The target is an archaeal TfoX N-terminal domain-containing protein, or possibly one domain of it.

Target sequence: MKWYNEELTSKLRESLEKEIIGWYKVTSKKMLGCPCYLANGKMFAGLITKAVVITKLTEFEIIEIKKLHETKPFNVGGKTLKKWGCLPLDPIDLKSILPLIVKSYERALNKK

Starting nanobody, numbered sequentially along the chain: QVQLQESGGGLVQAGGSLRLSCAASGSNFRIKRMGWYRQAPGKQRELVAHSFGEYGEVYADSVKGRFTISRDNAKNTVYLQMNSLKPEDTAVYYCNAFVRTSSGDYYSYWGQGTQVTVSS

Predicted starting complex, target first:
């Protein structure tokens, strides 16, 4: 199963990376073909086809996202990753979710 | 190019407060992000707080609720209000700014550091 199509997602990826790559202790790598962004070695964001994944949100934050944005469940190996927000998103709307990405980043930086 | 001037460090008793300031000066630049880092003897430099402008602030867990970062964009200045200081807050505090120059390039600048010493 292919999770990430670069041709369909390149504009979103470029917009996201323009915002976050210069952040303190941020690195990137690919996992299962998907761009993943780590702070201090812990994942805080990533991409699948046409969607941003935010990995360190509270359940309350995920509930609040669903009120304002279309979301979809993110399943790996038959499990739903409840703490991950998967947001299909046009690049122009990226700035609306940056506050959530910053929160996920903070949590990744602080995770032991 | 861009110069960062820190001020406000010093000696304070535990439970006390200090306010650090960092002013950025130079020409033909735009500050994207500013923040504070610290380094205690024998330890690696660590993030204290970082301002992302309208997108929020990031704090180390060890300072949440006690320290507040704020920013005055008109003055290109970042502040760190440090309350309820503890001896473990003793460190040299460094200002950092991430800057876009008029040529479109990005650079990170560091201040010289200011000593904060918290006595028990």
């Amino acid at each position: 199963m292919k999770w990430y199509n670069e041709e369909l997602t390149s504009k979103l990826r470029e917009s996201l990376e323009k915002e976050i790559i210069g952040w303190y202790k941020v690195t990137s790598k690919k996992m299962l073909g998907c761009p993943c962004y780590l702070a201090n070695g812990k994942m805080f964001a990533g991409l699948i086809t046409k969607a941003v994944v935010i990995t360190k949100l509270t359940e309350f934050e995920i509930i609040e996202i669903k009120k304002l944005h279309e979301t979809k469940p993110f399943n790996v190996g038959g499990k739903t990753l409840k703490k991950w927000g998967c947001l299909p998103l046009d690049p122009i709307d990226l700035k609306s979710i940056l506050p959530l990405i910053v929160k996920s980043y903070e949590r990744a930086l602080n995770k032991k | 190019q861009v110069q960062l001037q820190e001020s406000g460090g010093g000696l304070v008793q535990a439970g006390g407060s200090l306010r650090l300031s960092c002013a950025a000066s130079g020409s033909n630049f735009r500050i994207k992000r500013m923040g504070w880092y610290r380094q205690a003897p024998g330890k690696q430099r660590e993030l204290v707080a970082h301002s992302f402008g309208e997108y929020g602030e990031v704090y180390a867990d060890s300072v949440k609720g006690r320290f507040t970062i704020s920013r005055d964009n008109a003055k290109n200045t970042v502040y760190l209000q440090m309350n309820s200081l503890k001896p473990e807050d003793t460190a040299v505090y460094y200002c950092n700014a991430f800057v876009r120059t008029s040529s479109g390039d990005y650079y990170s600048y560091w201040g010289q550091g200011t000593q904060v010493t918290v006595s028990s």

All the structures described here, and every gain, loss or neutral result, are computational estimates rather than measurements.

## Asn28 to Gly

Swapping Asn28 to Gly in the nanobody's CDR1 left predicted affinity about the same. Neither residue kept a steady contact with the target, so there was apparently little to gain or lose. The starting design remained the parent, the best design so far and the basis of the next mutant.

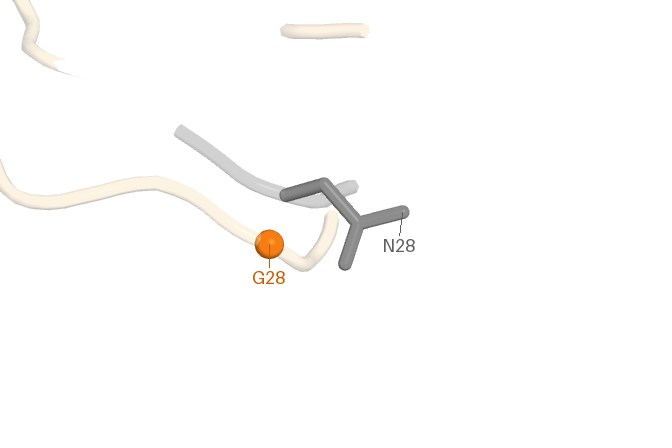
Asn28 to Gly, with the old side chain gray and the new one orange; target residues, otherwise blue, are too distant to appear. These views use one predicted model apiece and draw its polar contacts as dashes; some don't hold up in repeat predictions, and the text doesn't count them.

## Arg33 to Tyr and Tyr55 to Val

Combining Arg33 to Tyr in CDR1 with Tyr55 to Val in CDR2 was predicted to weaken binding severely. In the parent, Arg33 hydrogen-bonded to the backbone of target Gly22 and leaned on Trp23, while Tyr55 lay across target Lys95, Leu98 and Pro99. The mutant could not be placed reliably on the target. Valine may have been too short to replace the ring, but either swap could have been responsible, and neither was kept.

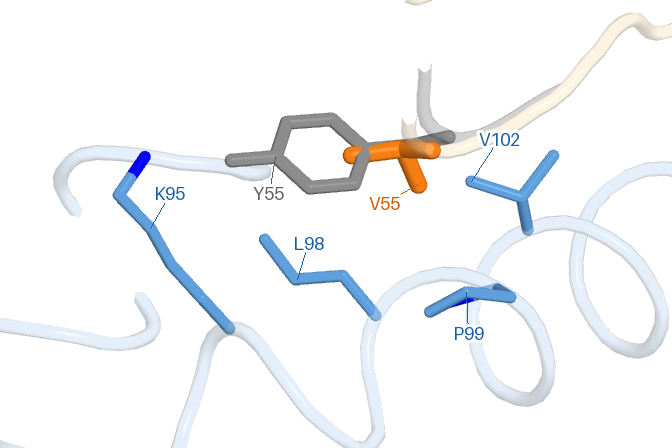
Tyr55 to Val beside target Lys95, Leu98, Pro99 and Val102.

## Val58 to Arg

Predicted affinity was far lower with Val58 to Arg in CDR2. The valine had rested against Tyr105 and Glu106 on a target helix, and the mutant had no dependable bound arrangement. A nearby glutamate might seem to invite arginine, but the long, charged side chain probably fitted poorly where a compact, nonpolar one had sat. The parent stayed.

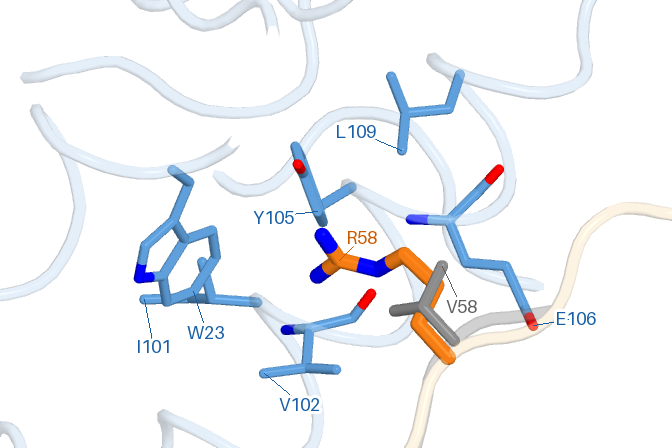
Val58 to Arg, overlaid on the parent's bound position, near target Trp23, Val102, Tyr105, Glu106 and Leu109.

## Val58 to Asn

Val58 to Asn was predicted to destabilize the complex greatly and was dropped. Valine's contacts with target Tyr105 and Glu106 gave way to an uncertain binding mode. Asparagine is close to valine in size, so bulk alone seems unlikely to explain both losses at this position. The more plausible requirement is a hydrophobic side chain.

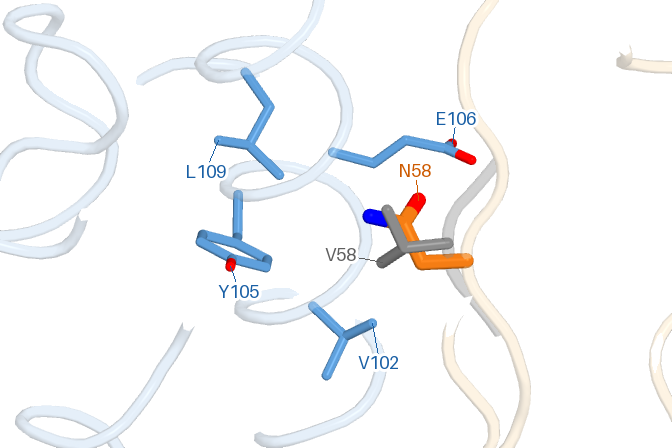
Val58 to Asn, overlaid on the parent's bound position, with target Val102, Tyr105, Glu106 and Leu109.

## Tyr106 to Asp

With Tyr106 to Asp in the nanobody's CDR3, the modelled interaction got stronger. The tyrosine had no lasting target contact, and the aspartate only grazed target Lys18. Elsewhere, nanobody Lys32 gained a salt bridge to target Glu19. A negative charge near Lys18 may have helped, although the benefit could also have been indirect. This mutant became the parent.

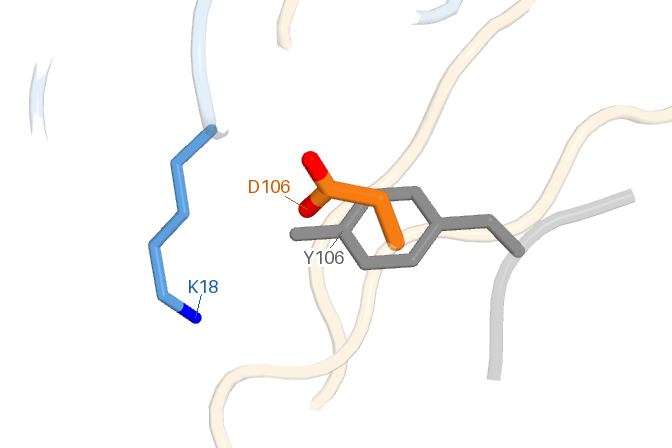
Tyr106 to Asp near target Lys18.

## Phe98 to Asn

Phe98 to Asn, also in CDR3, was predicted to boost binding. The phenylalanine had sat against target Gly22, whereas the asparagine made no consistent contact, so the contacts do not explain the gain. Removing the bulky ring may have let the loop settle more comfortably. The new parent carried both Asn98 and Asp106.

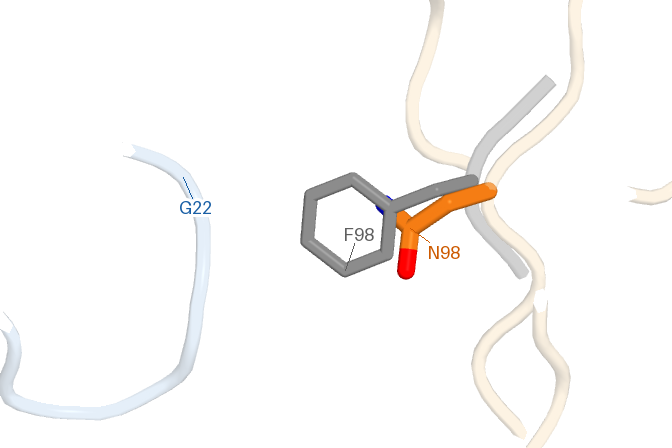
Phe98 to Asn next to target Gly22.

## Phe52 to Tyr and Tyr55 to Asp

Two CDR2 swaps, Phe52 to Tyr and Tyr55 to Asp, together made the modelled interaction much weaker. Phe52 had nestled among target Trp23, Val102 and Tyr105, and Tyr55 had covered target Lys95, Leu98 and Pro99. No trustworthy complex emerged for the mutant. Both swaps added polarity against largely nonpolar surfaces, a plausible cost, but the pair could not show how much each mattered. The parent was retained.

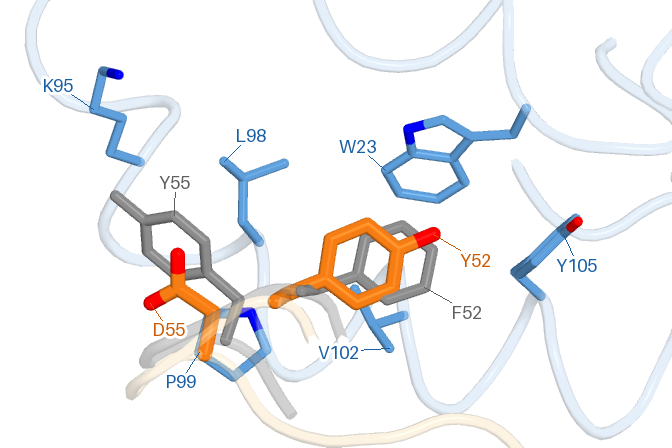
Phe52 to Tyr and Tyr55 to Asp, overlaid on the parent's bound position, with target Trp23, Lys95, Leu98, Pro99, Val102 and Tyr105.

## Val58 to Ile

Predicted affinity was essentially unchanged by Val58 to Ile. Like valine, isoleucine lay against target Tyr105 and Glu106, though nanobody Lys64 lost its packing against that glutamate. Both side chains are hydrophobic and beta-branched, which probably explains why this swap was tolerated when arginine and asparagine were not. With no clear gain, the parent kept its valine.

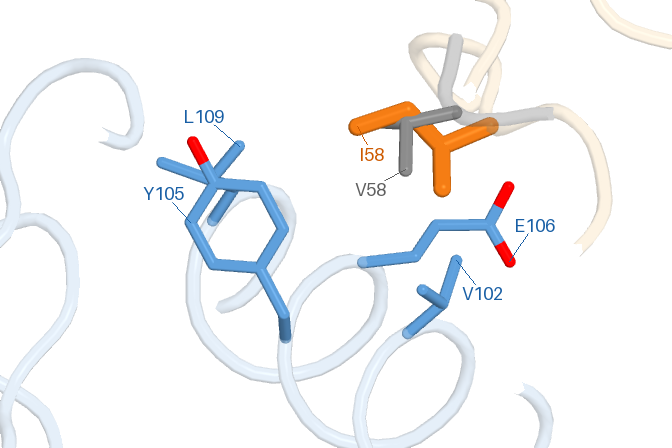
Val58 to Ile beside target Val102, Tyr105, Glu106 and Leu109.

## Tyr55 to Ser

On its own, Tyr55 to Ser was predicted to diminish binding sharply. Without the ring that had spanned target Lys95, Leu98 and Pro99, the nanobody's placement became uncertain. Serine retains a hydroxyl but has little of tyrosine's reach or surface, suggesting that this patch needs broad coverage. The swap was discarded.

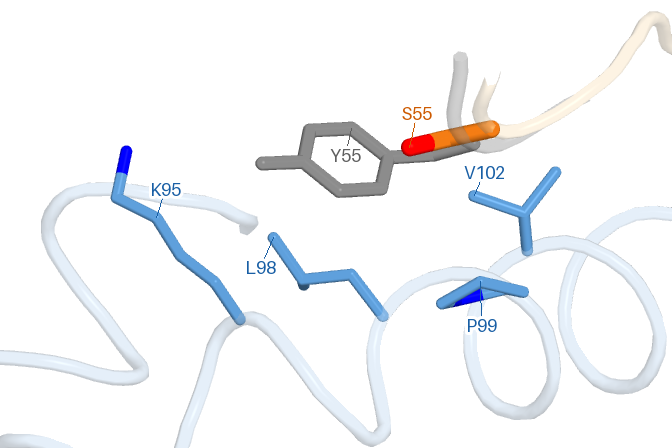
Tyr55 to Ser, overlaid on the parent's bound position, with target Lys95, Leu98, Pro99 and Val102.

## Phe52 to Pro

The Phe52 to Pro mutant had a much lower predicted affinity and was set aside. Phenylalanine had bridged target Trp23, in a loop, and the helical residues Val102 and Tyr105. With proline there was no convincing bound structure. Losing the aromatic ring probably hurt, and proline's restricted backbone may also have distorted CDR2.

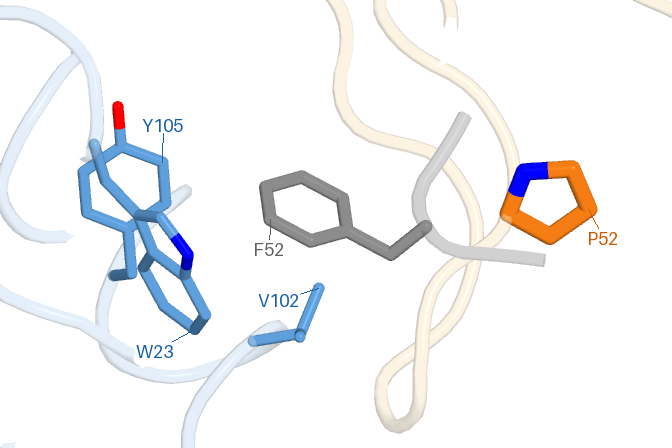
Phe52 to Pro, overlaid on the parent's bound position, with target Trp23, Val102 and Tyr105.

## Phe52 to Tyr

Phe52 to Tyr alone was predicted to weaken binding drastically. Tyrosine adds only a hydroxyl, yet the fit against target Trp23, Val102 and Tyr105 could no longer be modelled with confidence. The site may lack room for that group, or bury it without a hydrogen-bond partner. An aromatic ring was evidently not enough, and the parent kept Phe52.

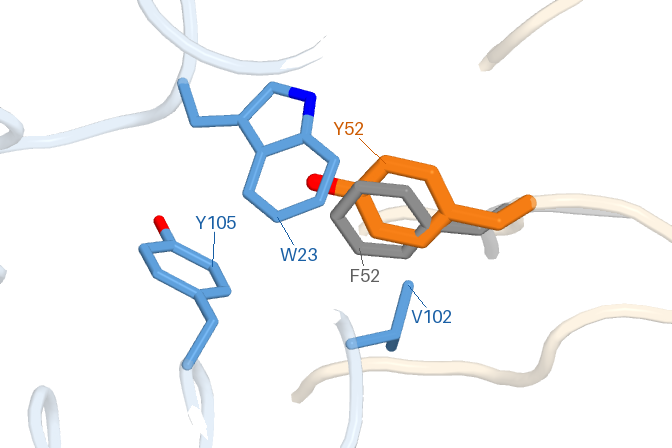
Phe52 to Tyr among target Trp23, Val102 and Tyr105.

## Val58 to Arg and Arg100 to Asp

Pairing Val58 to Arg with Arg100 to Asp in CDR3 was predicted to destabilize the complex severely. Arg100 had pressed against target Lys18, bringing like charges together, so an aspartate looked chemically reasonable. However, the mutant also lost the valine beside target Tyr105 and Glu106, and its binding geometry was unresolved. Val58 to Arg had already been very damaging alone and could have masked any effect of the charge reversal. Neither swap went forward.

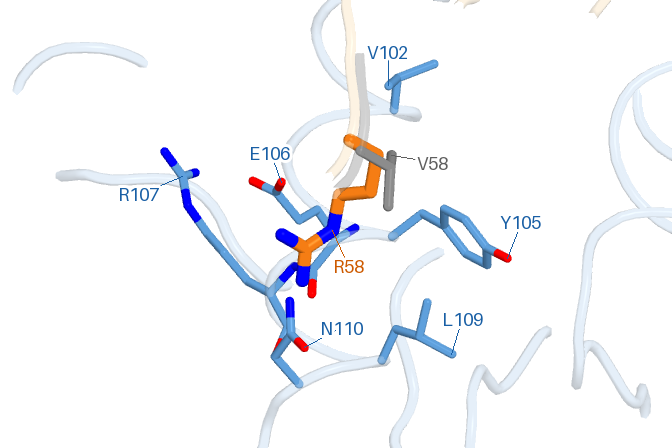
Val58 to Arg, overlaid on the parent's bound position, near target Val102, Tyr105, Glu106, Arg107, Leu109 and Asn110.

## Tyr55 to Leu

After Tyr55 to Leu, the modelled interaction got far weaker. Leucine might have been expected to suit target Leu98, Pro99 and the hydrocarbon stem of Lys95, but the mutant found no reliable seat on the target. Taken with the serine result, this suggests that tyrosine's length and flat ring mattered more than hydrophobicity alone. The parent was unchanged.

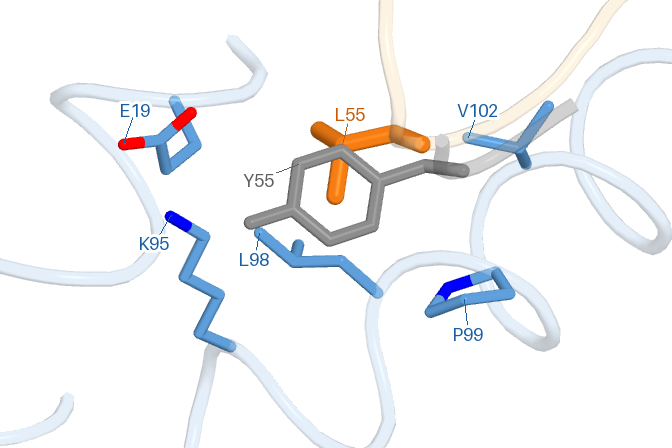
Tyr55 to Leu with target Glu19, Lys95, Leu98, Pro99 and Val102.

## Phe52 to Tyr and Tyr59 to Arg

The CDR2 mutant carrying Phe52 to Tyr and Tyr59 to Arg had a far lower predicted affinity. In the parent, Phe52 met target Trp23, Val102 and Tyr105, while Tyr59 used its backbone to hydrogen-bond with target Glu106 and Asn110. Arginine could in principle preserve those bonds, but the mutant complex was too uncertain to tell. Phe52 to Tyr was probably enough to account for the loss, and both swaps were dropped.

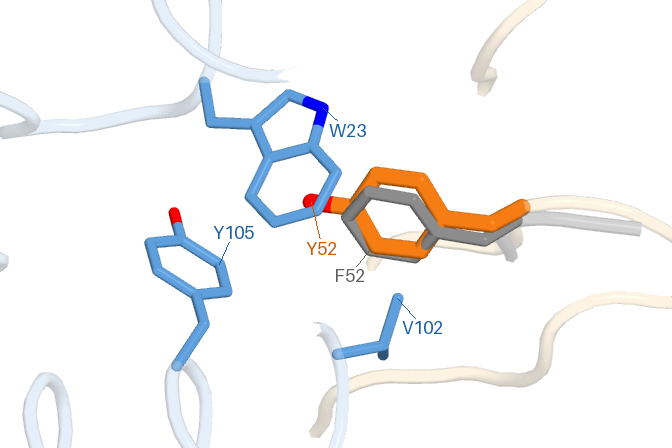
Phe52 to Tyr beside target Trp23, Val102 and Tyr105.

## Arg33 to Thr and Val58 to Ile

Together, Arg33 to Thr and Val58 to Ile were predicted to strengthen binding. Thr33 gave up arginine's contact with target Trp23 and formed no steady replacement. Ile58 still touched target Tyr105 and Glu106 and now reached Val102 as well.

Other contacts shifted too. Nanobody Lys32 gained a hydrogen bond to the backbone of target Lys18, and framework Trp110 came to rest on target Tyr24. Meanwhile, framework Leu47 and Lys64 lost their packing against target Tyr24 and Glu106, respectively.

Val58 to Ile alone had been neutral in this same parent, so the gain seems to have needed Thr33, either by itself or in combination. The shorter side chain may have allowed the nanobody to sit differently. This mutant became the parent.

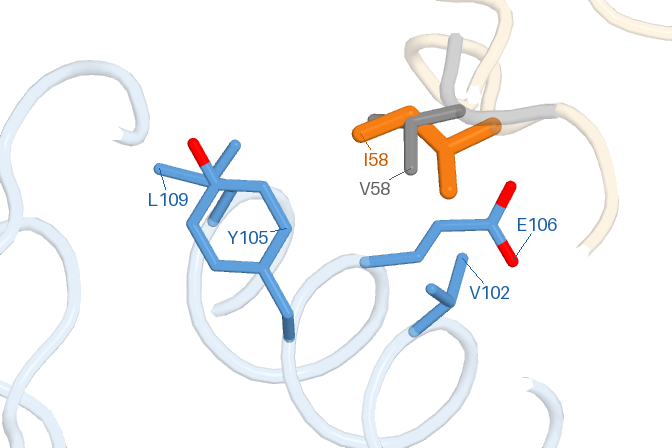
Val58 to Ile with target Val102, Tyr105, Glu106 and Leu109.

## Gly104 to Trp

Gly104 to Trp in CDR3 made no appreciable difference to predicted affinity. Both residues hydrogen-bonded to target Lys18 through their backbone, and the large indole added no steady contact, which probably explains the neutral result. The parent kept its glycine.

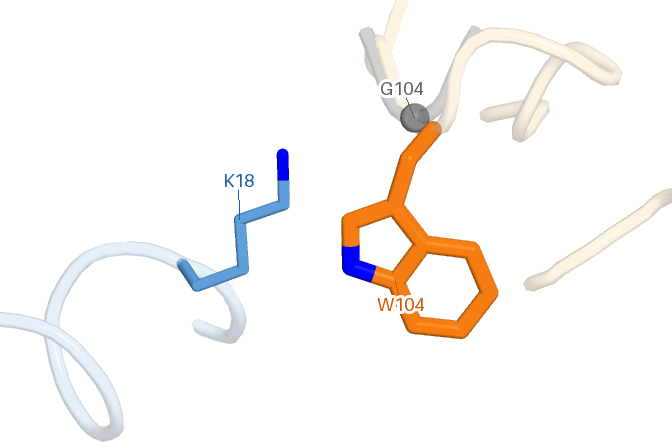
Gly104 to Trp near target Lys18.

## The final design and what the predictions favor

The best design carried Arg33 to Thr, Val58 to Ile, Phe98 to Asn and Tyr106 to Asp. Its predicted affinity was far higher than the starting nanobody's, and its interface was modelled with confidence.

Final sequence: QVQLQESGGGLVQAGGSLRLSCAASGSNFRIKTMGWYRQAPGKQRELVAHSFGEYGEIYADSVKGRFTISRDNAKNTVYLQMNSLKPEDTAVYYCNANVRTSSGDDYSYWGQGTQVTVSS

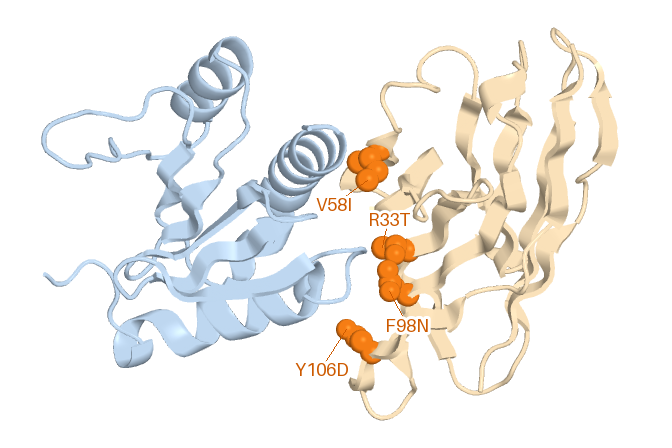
The whole final complex, with the target pale blue, the nanobody pale orange and the side chains that differ from the start as orange spheres.

The predictions favor a closely fitted, largely nonpolar CDR2. That means phenylalanine at position 52 against target Trp23, Val102 and Tyr105, and tyrosine at 55 across target Lys95, Leu98 and Pro99. Position 58 suits a branched hydrophobic residue, valine or isoleucine, beside target Tyr105 and Glu106.

Around that core, the final model had backbone hydrogen bonds from nanobody Tyr59 to target Glu106 and Asn110, and from nanobody Asp61 to Asn110, plus a salt bridge between nanobody Lys64 and target Glu106. Framework Tyr37, Arg45 and Trp110 engaged target Tyr24, framework Leu47 met target Leu109, and nanobody Lys32, Arg100 and Gly104 contacted target Lys18. Most of these positions were never varied alone, so their side-chain preferences remain open.

The predicted gains favor smaller polar or acidic residues outside the core: Asn98, Asp106 and, alongside Ile58, Thr33. Within the core, the predictions argue against tyrosine or proline at 52, smaller replacements such as serine or leucine at 55, and polar or charged side chains at 58.